Engineer: The target is a bacteriocin immunity protein from Enterobacterales: MKFSAKQLQAVSAREDEKYIDGIVREAEADPRFELKDPATLKTRLTEALQYARQIHLDDPNLLHSFLYMEACQPGLTASPAIRKALEETDDPNQRWRDMMNAAVNLAKRKS

The starting nanobody, numbered sequentially along its chain, is: QVQLQESGGGLVQAGGSLRLSCTTSGFTDNFYDMSWFRQAPGEEREFVGEIFFFGFKPRYADSVKGRFTISRDNAKNTFYLQMNSLKTEDTAVYYCARLPFYRGPDNLENYDPWGQGTQVTVSS

Modelled complex:
């Protein structure tokens, strides 16, 4: 079966909304942290997903981690410093992985 | 290939203590919390506790709070479950499991991998 460009766009938008709703439910239920600013969460995740798509940050696990970090720390994915780092590379998936590994390693050194 | 291996299970009298180990290998990044579960015969796997990779306080099931302690040794890539004041109800196969920190802990499908398990038997 072959879809028109408009049909493919509509299916993709519905799948993205379902995906965002899943992350919202997952973060709301997560006992490891208390959500900050839950009223804006869905809007912030929607914007973060659109940005990730635009720059091709699209590995499923890395994309999920990018959105989950926005849930944990409101505004993180809109940070100019983070966006600049992800845009200065031809491999935003690897850059995000490296940024996350660096954050974990820094946290280990302080504990 | 990511692997988890539990060890340290055995037979112990009620009131006794036992320390389980979970040795990790093959991890390619650091984005994980480590959890302990247990399963008695004929029952579903039950959460015991977890330790957060970022140093958040460990969480424990109500049934083991004050008796069980989770710790880690990063130099040995090993996580521990110290079990004190053991009861016959603690008899089970104990599993360690890895959870990506960016996945919710309530969905067991989010845990990957699981260890093979180690038997703990508490006699009266």
């Amino acid at each position: 079966m072959k879809f028109s460009a408009k049909q493919l766009q509509a299916v993709s938008a519905r799948e993205d909304e379902k995906y965002i709703d899943g992350i919202v439910r997952e973060a709301e239920a997560d006992p490891r942290f208390e959500l900050k600013d839950p009223a804006t969460l869905k809007t912030r995740l929607t914007e973060a997903l659109q940005y990730a798509r635009q720059i091709h940050l699209d590995d499923p696990n890395l994309l999920h981690s990018f959105l989950y970090m926005e849930a944990c720390q409101p505004g993180l994915t809109a940070s100019p410093a983070i966006r600049k780092a992800l845009e200065e590379t031809d491999d935003p998936n690897q850059r995000w992985r490296d940024m996350m590994n660096a954050a974990v390693n820094l946290a280990k050194r302080k504990s | 290939q990511v692997q988890l291996q539990e060890s340290g299970g055995g037979l112990v009298q009620a009131g006794g203590s036992l320390r389980l180990s979970c040795t990790t290998s093959g991890f390619t990044d650091n984005f994980y919390d480590m959890s302990w579960f247990r399963q008695a015969p004929g029952e579903e796997r039950e959460f015991v506790g977890e330790i957060f990779f970022f140093g958040f306080k460990p969480r424990y099931a109500d049934s083991v709070k004050g008796r069980f302690t989770i710790s880690r040794d990063n130099a040995k890539n090993t996580f521990y479950l110290q079990m004190n004041s053991l009861k016959t109800e603690d008899t089970a196969v104990y599993y360690c499991a890895r959870l990506p920190f960016y996945r919710g802990p309530d969905n067991l499908e989010n845990y990957d991998p699981w260890g093979q398990g180690t038997q703990v038997t508490v006699s009266s």

Analyst: All structures and binding effects here are computed rather than measured, and may be mistaken.

Engineer: The first design makes the change R103K in the binder's CDR3. Is it expected to bind the target worse?

Analyst: Yes, it is predicted to bind worse. R103 lies against the target's H64, hydrogen bonds to it, and makes a backbone hydrogen bond with the target's R32. The lysine variant has no reliable pose. Lysine keeps the charge, so arginine's flat, hydrogen-bonding guanidinium group may be what matters. The starting design remains the parent.

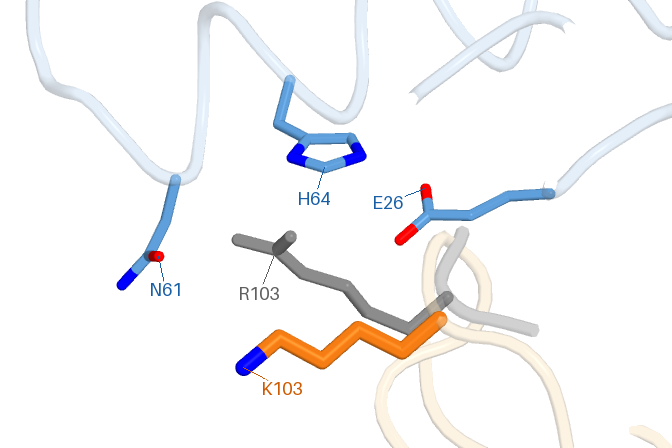
R103K is shown with the old side chain in gray, the new one in orange, and target residues E26, N61 and H64 in blue. Throughout, dashed lines are the polar contacts of just the one model drawn; the text follows the consensus of the predictions, so the two can differ.

Engineer: Is F52Q, in CDR2, tolerated without loss of predicted affinity?

Analyst: Yes, and predicted affinity even improves. Both side chains rest against the target's R32, but a polar amide may suit that charged neighbor better than a phenyl ring. Elsewhere, binder F56 gains contact with target A107 and K108, and binder Y102 with target N61, so the benefit need not be local. This design becomes the parent.

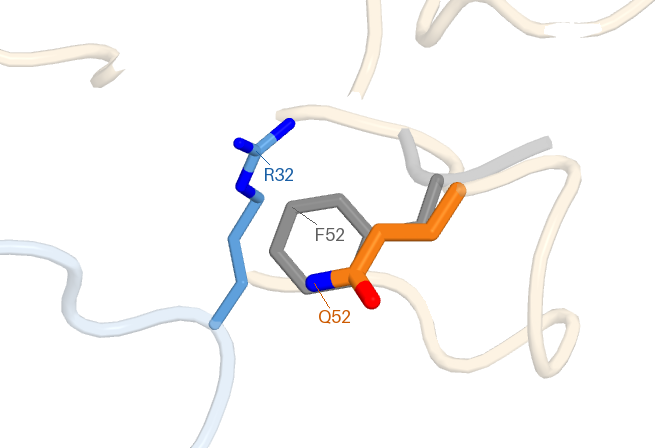
F52Q is shown beside the target's R32.

Engineer: How do the predictions classify F54W in CDR2 with N110S in CDR3: affinity-enhancing, affinity-reducing or neutral?

Analyst: Strongly affinity-reducing, as modelled. In the parent, F54 sits against the target's M69 and A103, while N110 only grazes the target's E26. The variant cannot be placed with confidence. Tryptophan may be too bulky for that hydrophobic patch, but its effect cannot be separated from the serine's. Neither change is kept.

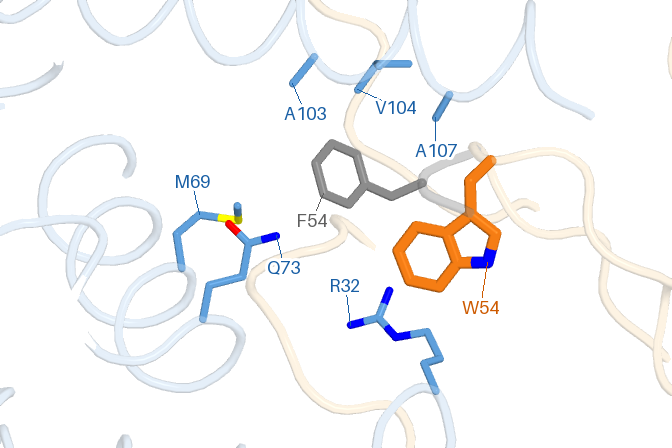
F54W is shown with target residues including M69, A103, V104 and A107.

Engineer: Is N110R on its own expected to weaken binding?

Analyst: No, it is predicted to strengthen it. Where asparagine hardly reaches the target's E26, the longer, positive arginine lies against it and forms a salt bridge. Binder R103 also gains a salt bridge to E26, which suggests that this acidic site rewards positive charge.

Binder R59 picks up target R32, and binder F101 picks up target V104. In exchange, binder F56 leaves target A107 and K108, and binder Y102 loses its backbone hydrogen bond to target H64. The parent now carries F52Q and N110R.

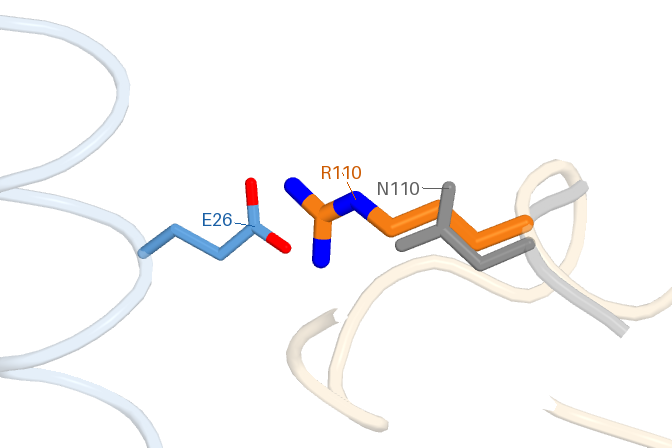
N110R is shown beside the target's E26.

Engineer: Does predicted affinity hold up with R59Y, in CDR2?

Analyst: No, much of the predicted affinity is lost. R59 lies along P31 and R32 in a target loop. A rigid aromatic ring may follow that loop less well than a flexible arginine, though there is no dependable pose to confirm it. The parent keeps R59.

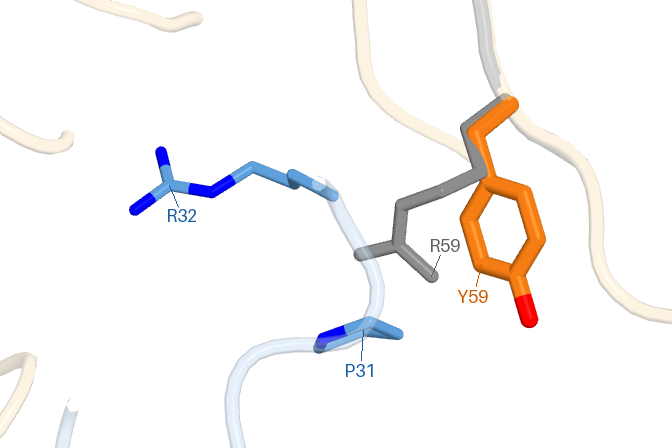
R59Y is overlaid on the parent's pose, near target residues P31 and R32.

Engineer: Is Y102I, in CDR3, predicted to enhance affinity, reduce it or leave it alone?

Analyst: It is predicted to reduce it sharply. Y102 rests on H64, S65 and Y68 along a target helix. Isoleucine's placement is uncertain, but a short, branched side chain probably cannot cover that surface as tyrosine does, and it has no hydroxyl. The change is dropped.

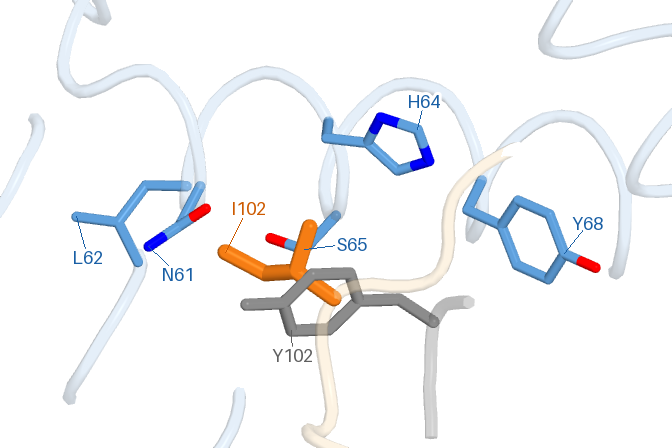
Y102I is overlaid on the parent's pose, with target residues including H64, S65 and Y68.

Engineer: Is R103K expected to bind worse when made in the current parent?

Analyst: Yes, far worse in the prediction. Here R103 has a salt bridge to target E26 as well as its hydrogen bonds with target H64 and R32. Lysine could in principle pair with a glutamate, yet no trustworthy pose emerges. In both backgrounds, charge alone appears insufficient, and R103 stays.

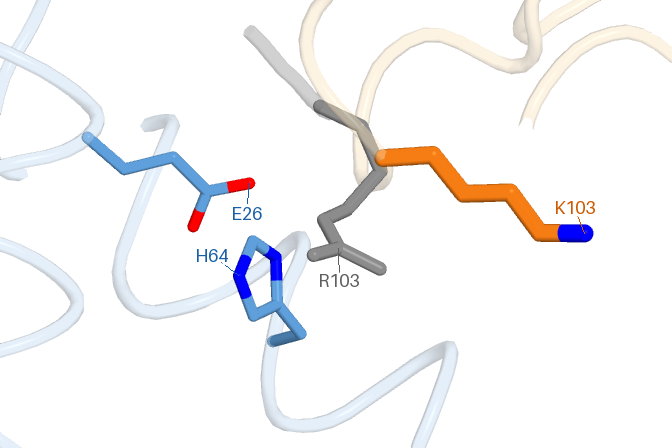
R103K is shown with target residues E26 and H64.

Engineer: Can the binder take F53L in CDR2 and R110G in CDR3 without losing predicted affinity?

Analyst: No, predicted affinity falls steeply. In the parent, F53 touches the target's K108 and R110 pairs with the target's E26. The variant's contacts are unresolved, but glycine has no side chain to make that salt bridge and may also loosen the loop. That is a plausible cause, although the leucine could contribute. Both changes are discarded.

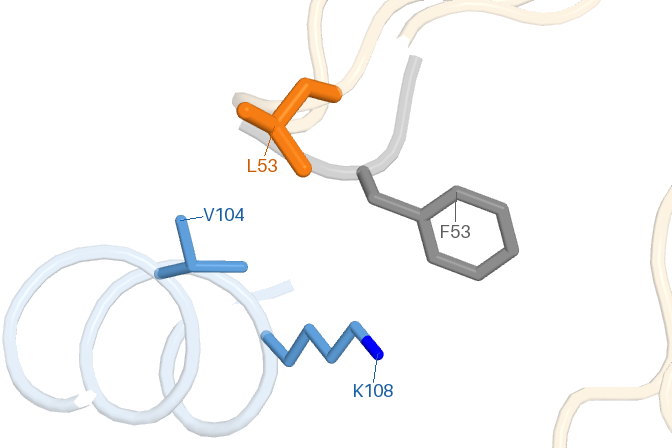
F53L is shown with target residues V104 and K108.

Engineer: Where does Y102F fall in the predictions: enhancing, reducing or neutral?

Analyst: It greatly reduces computed affinity. Phenylalanine keeps the ring and removes only the hydroxyl, yet the variant has no convincing pose. The parent's Y102 lies against target H64, S65 and Y68 without a modelled hydrogen bond, so the contacts do not explain a loss this large. Tyrosine is retained.

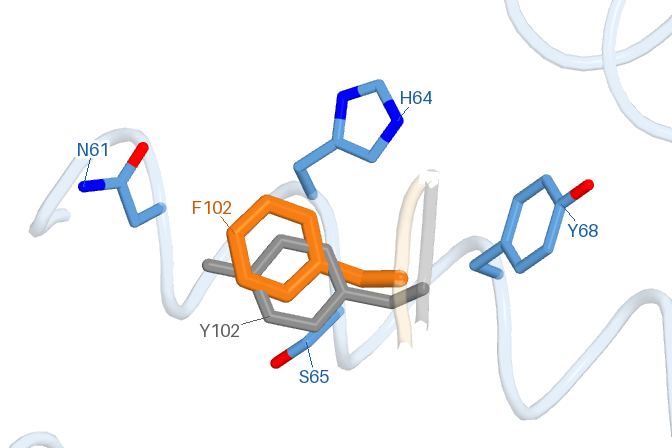
Y102F is shown with target residues N61, H64, S65 and Y68.

Engineer: Should we expect weaker binding from R103L?

Analyst: Yes, much weaker binding is predicted. Leucine offers hydrophobic surface, but its side chain can neither form arginine's salt bridge with target E26 nor hydrogen bond to target H64. Its own position is unclear. Taken with lysine, it suggests that this site needs arginine's reach and polar geometry together. The parent is unchanged.

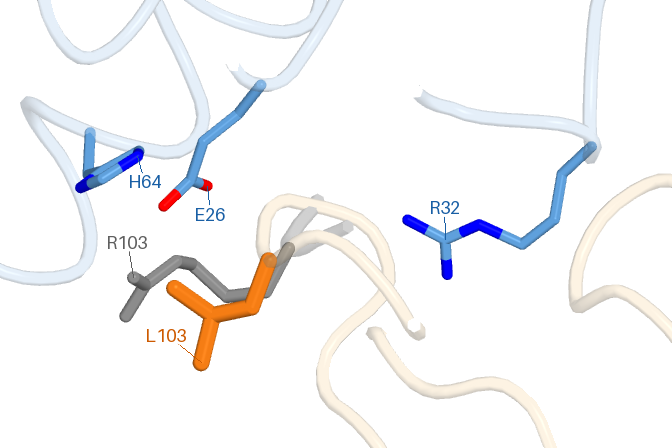
R103L is shown with target residues E26, R32 and H64.

Engineer: Is N30D in CDR1, together with R103H, predicted to be tolerated?

Analyst: No, there is a large loss of predicted affinity, and no reliable pose. Binder N30 touches target V104, hydrogen bonds to target N105 and makes a backbone hydrogen bond with target N101. Aspartate replaces its amide donor with a negative charge. Histidine, shorter than arginine and mostly neutral, seems a poor partner for target E26. Either change could be responsible, and neither carries forward.

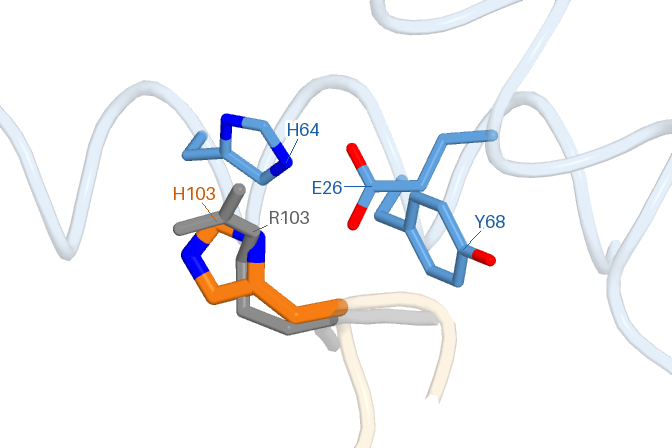
R103H is shown with target residues E26, H64 and Y68.

Engineer: How would you classify the predicted effect of G104Y, in CDR3?

Analyst: Severely affinity-reducing, by prediction. G104 makes a backbone hydrogen bond with the target's E26, and its neighbor P105 nestles against the target's D30, P31 and R32. The tyrosine variant's arrangement is uncertain. Glycine permits close approach and unusual backbone angles, so a large ring may crowd the target or distort the turn. Glycine stays.

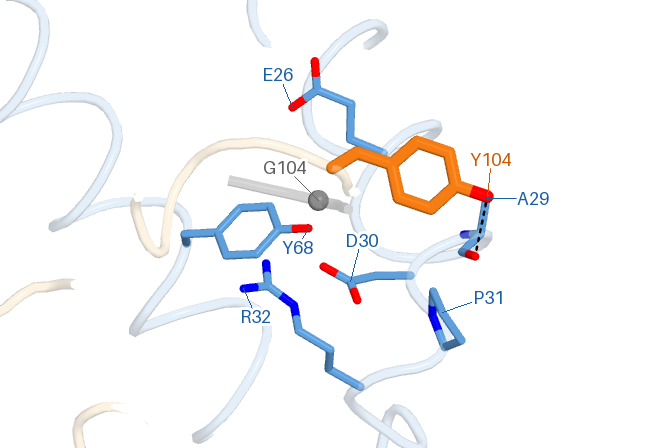
G104Y is shown with target residues including E26, A29, D30, P31 and R32.

Engineer: Is a design combining D33W in CDR1 with Y102S expected to bind worse?

Analyst: Yes, it is modelled as binding far worse. Tryptophan cannot replace D33's salt bridge with the target's R32, and serine offers little of Y102's surface to the target's H64, S65 and Y68. With two changes and no firm pose, their shares of the loss are unknown. The parent stands.

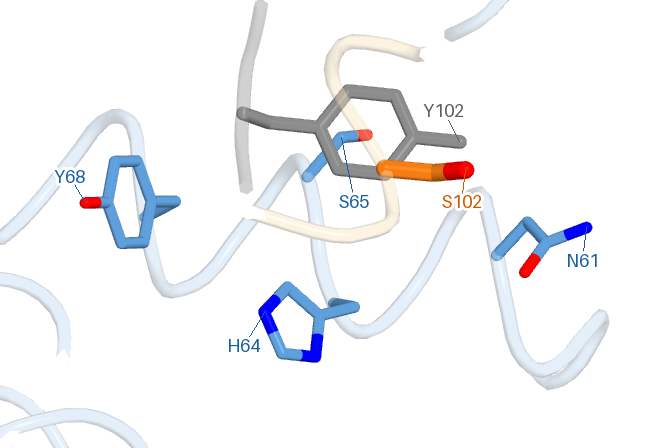
Y102S is overlaid on the parent's pose, with target residues N61, H64, S65 and Y68.

Engineer: Is computed affinity preserved with Q52F and Y102I together?

Analyst: No, computed affinity drops a long way. This design restores phenylalanine beside the target's R32, where glutamine fares better in the earlier comparison, and takes tyrosine off the target's H64, S65 and Y68. The new contacts cannot be assigned. Y102I alone already causes a large predicted loss, and Q52F does not rescue it. Neither is adopted.

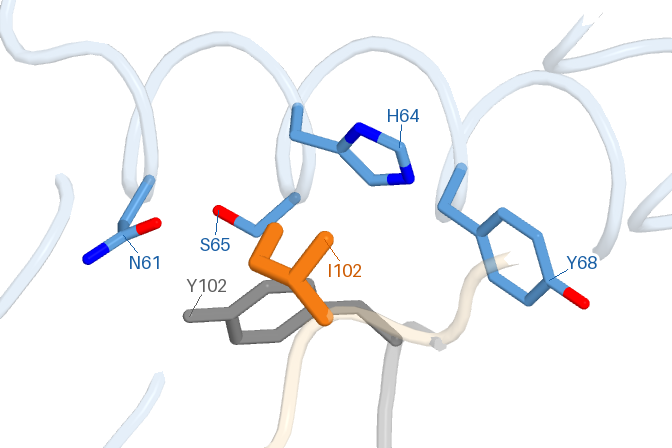
Y102I is laid onto the parent's pose beside target residues N61, H64, S65 and Y68.

Engineer: Do the predictions class F53A with F54L, both in CDR2, as enhancing, reducing or neutral?

Analyst: Strongly affinity-enhancing, as modelled. F53 contacts the target's K108, whereas A53 sits against the target's V104. L54 keeps the contacts F54 makes in this parent, with target A103 and V104. Elsewhere, binder D29 adds packing against target R97 and a hydrogen bond to target N101, and binder F101 gains contact with target M100.

Smaller nonpolar side chains may let the binder settle more closely along this helix, though neither change can be credited alone. Both enter the parent.

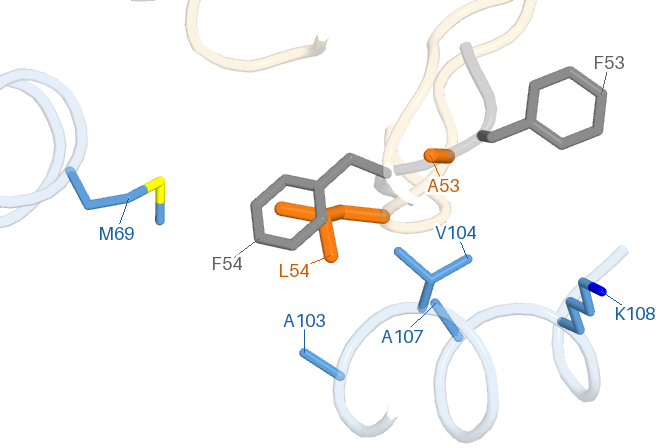
F53A and F54L are shown with target residues M69, A103, V104, A107 and K108.

Engineer: Is L54W with R59Y expected to bind worse than that parent?

Analyst: Yes, predicted binding is far weaker. L54 fits against target A103 and V104, and R59 against target R32, while the variant has no well-defined pose. R59Y is damaging alone in an earlier parent, so it could account for the loss. Tryptophan may also crowd the helix, but it is never tested by itself. Both changes are left out.

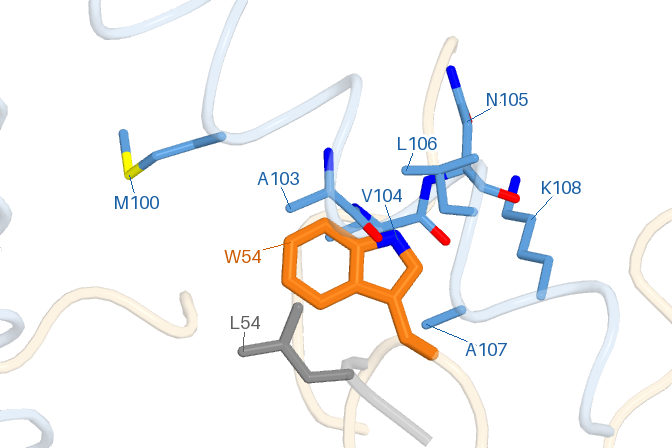
L54W is overlaid on the parent's pose, with target residues including M100, A103, V104 and A107.

Engineer: Which design comes out best overall?

Analyst: The one carrying F52Q, F53A, F54L and N110R. It is predicted to bind far better than the start, with a confidently modelled interface. Its sequence is: QVQLQESGGGLVQAGGSLRLSCTTSGFTDNFYDMSWFRQAPGEEREFVGEIQALGFKPRYADSVKGRFTISRDNAKNTFYLQMNSLKTEDTAVYYCARLPFYRGPDNLERYDPWGQGTQVTVSS

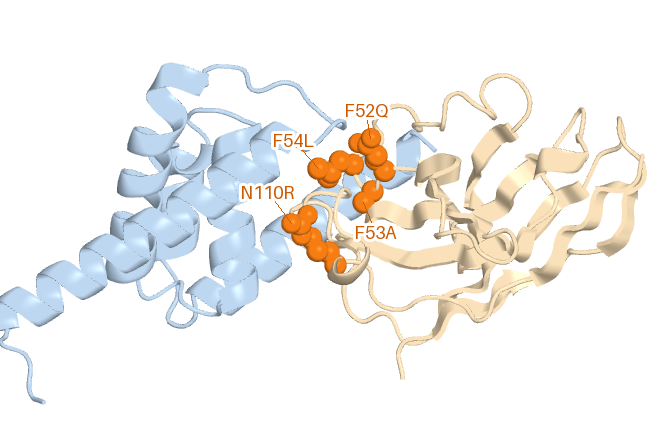
The whole final complex is shown with the target in pale blue, the binder in pale orange, and side chains that differ from the start as orange spheres.

Engineer: What does this target want from a binder?

Analyst: The predictions favor complementary charges: binder arginines at 103 and 110 for target E26, and binder aspartates at 33 and 29 for target R32 and R97, respectively. Target R32 is a hub, also meeting the binder's E50, Q52, R59 and P105 and making backbone hydrogen bonds with its F101 and R103.

Along the target helix from R97 to K108, the modelled binder uses N30 for hydrogen bonds and F31 and F101 for aromatic packing, though none is varied alone. The predictions favor compact nonpolar side chains at binder positions 53 and 54, as a pair, against target A103 and V104. In CDR3, they favor tyrosine at 102 against target S65 and Y68, and glycine at 104.

They argue against replacing binder R103 or Y102, even with the similar lysine or phenylalanine, and against tyrosine at 59 or 104. Tryptophan at 33 or 54 and glycine at 110 also look unfavorable, but that evidence comes only from paired changes.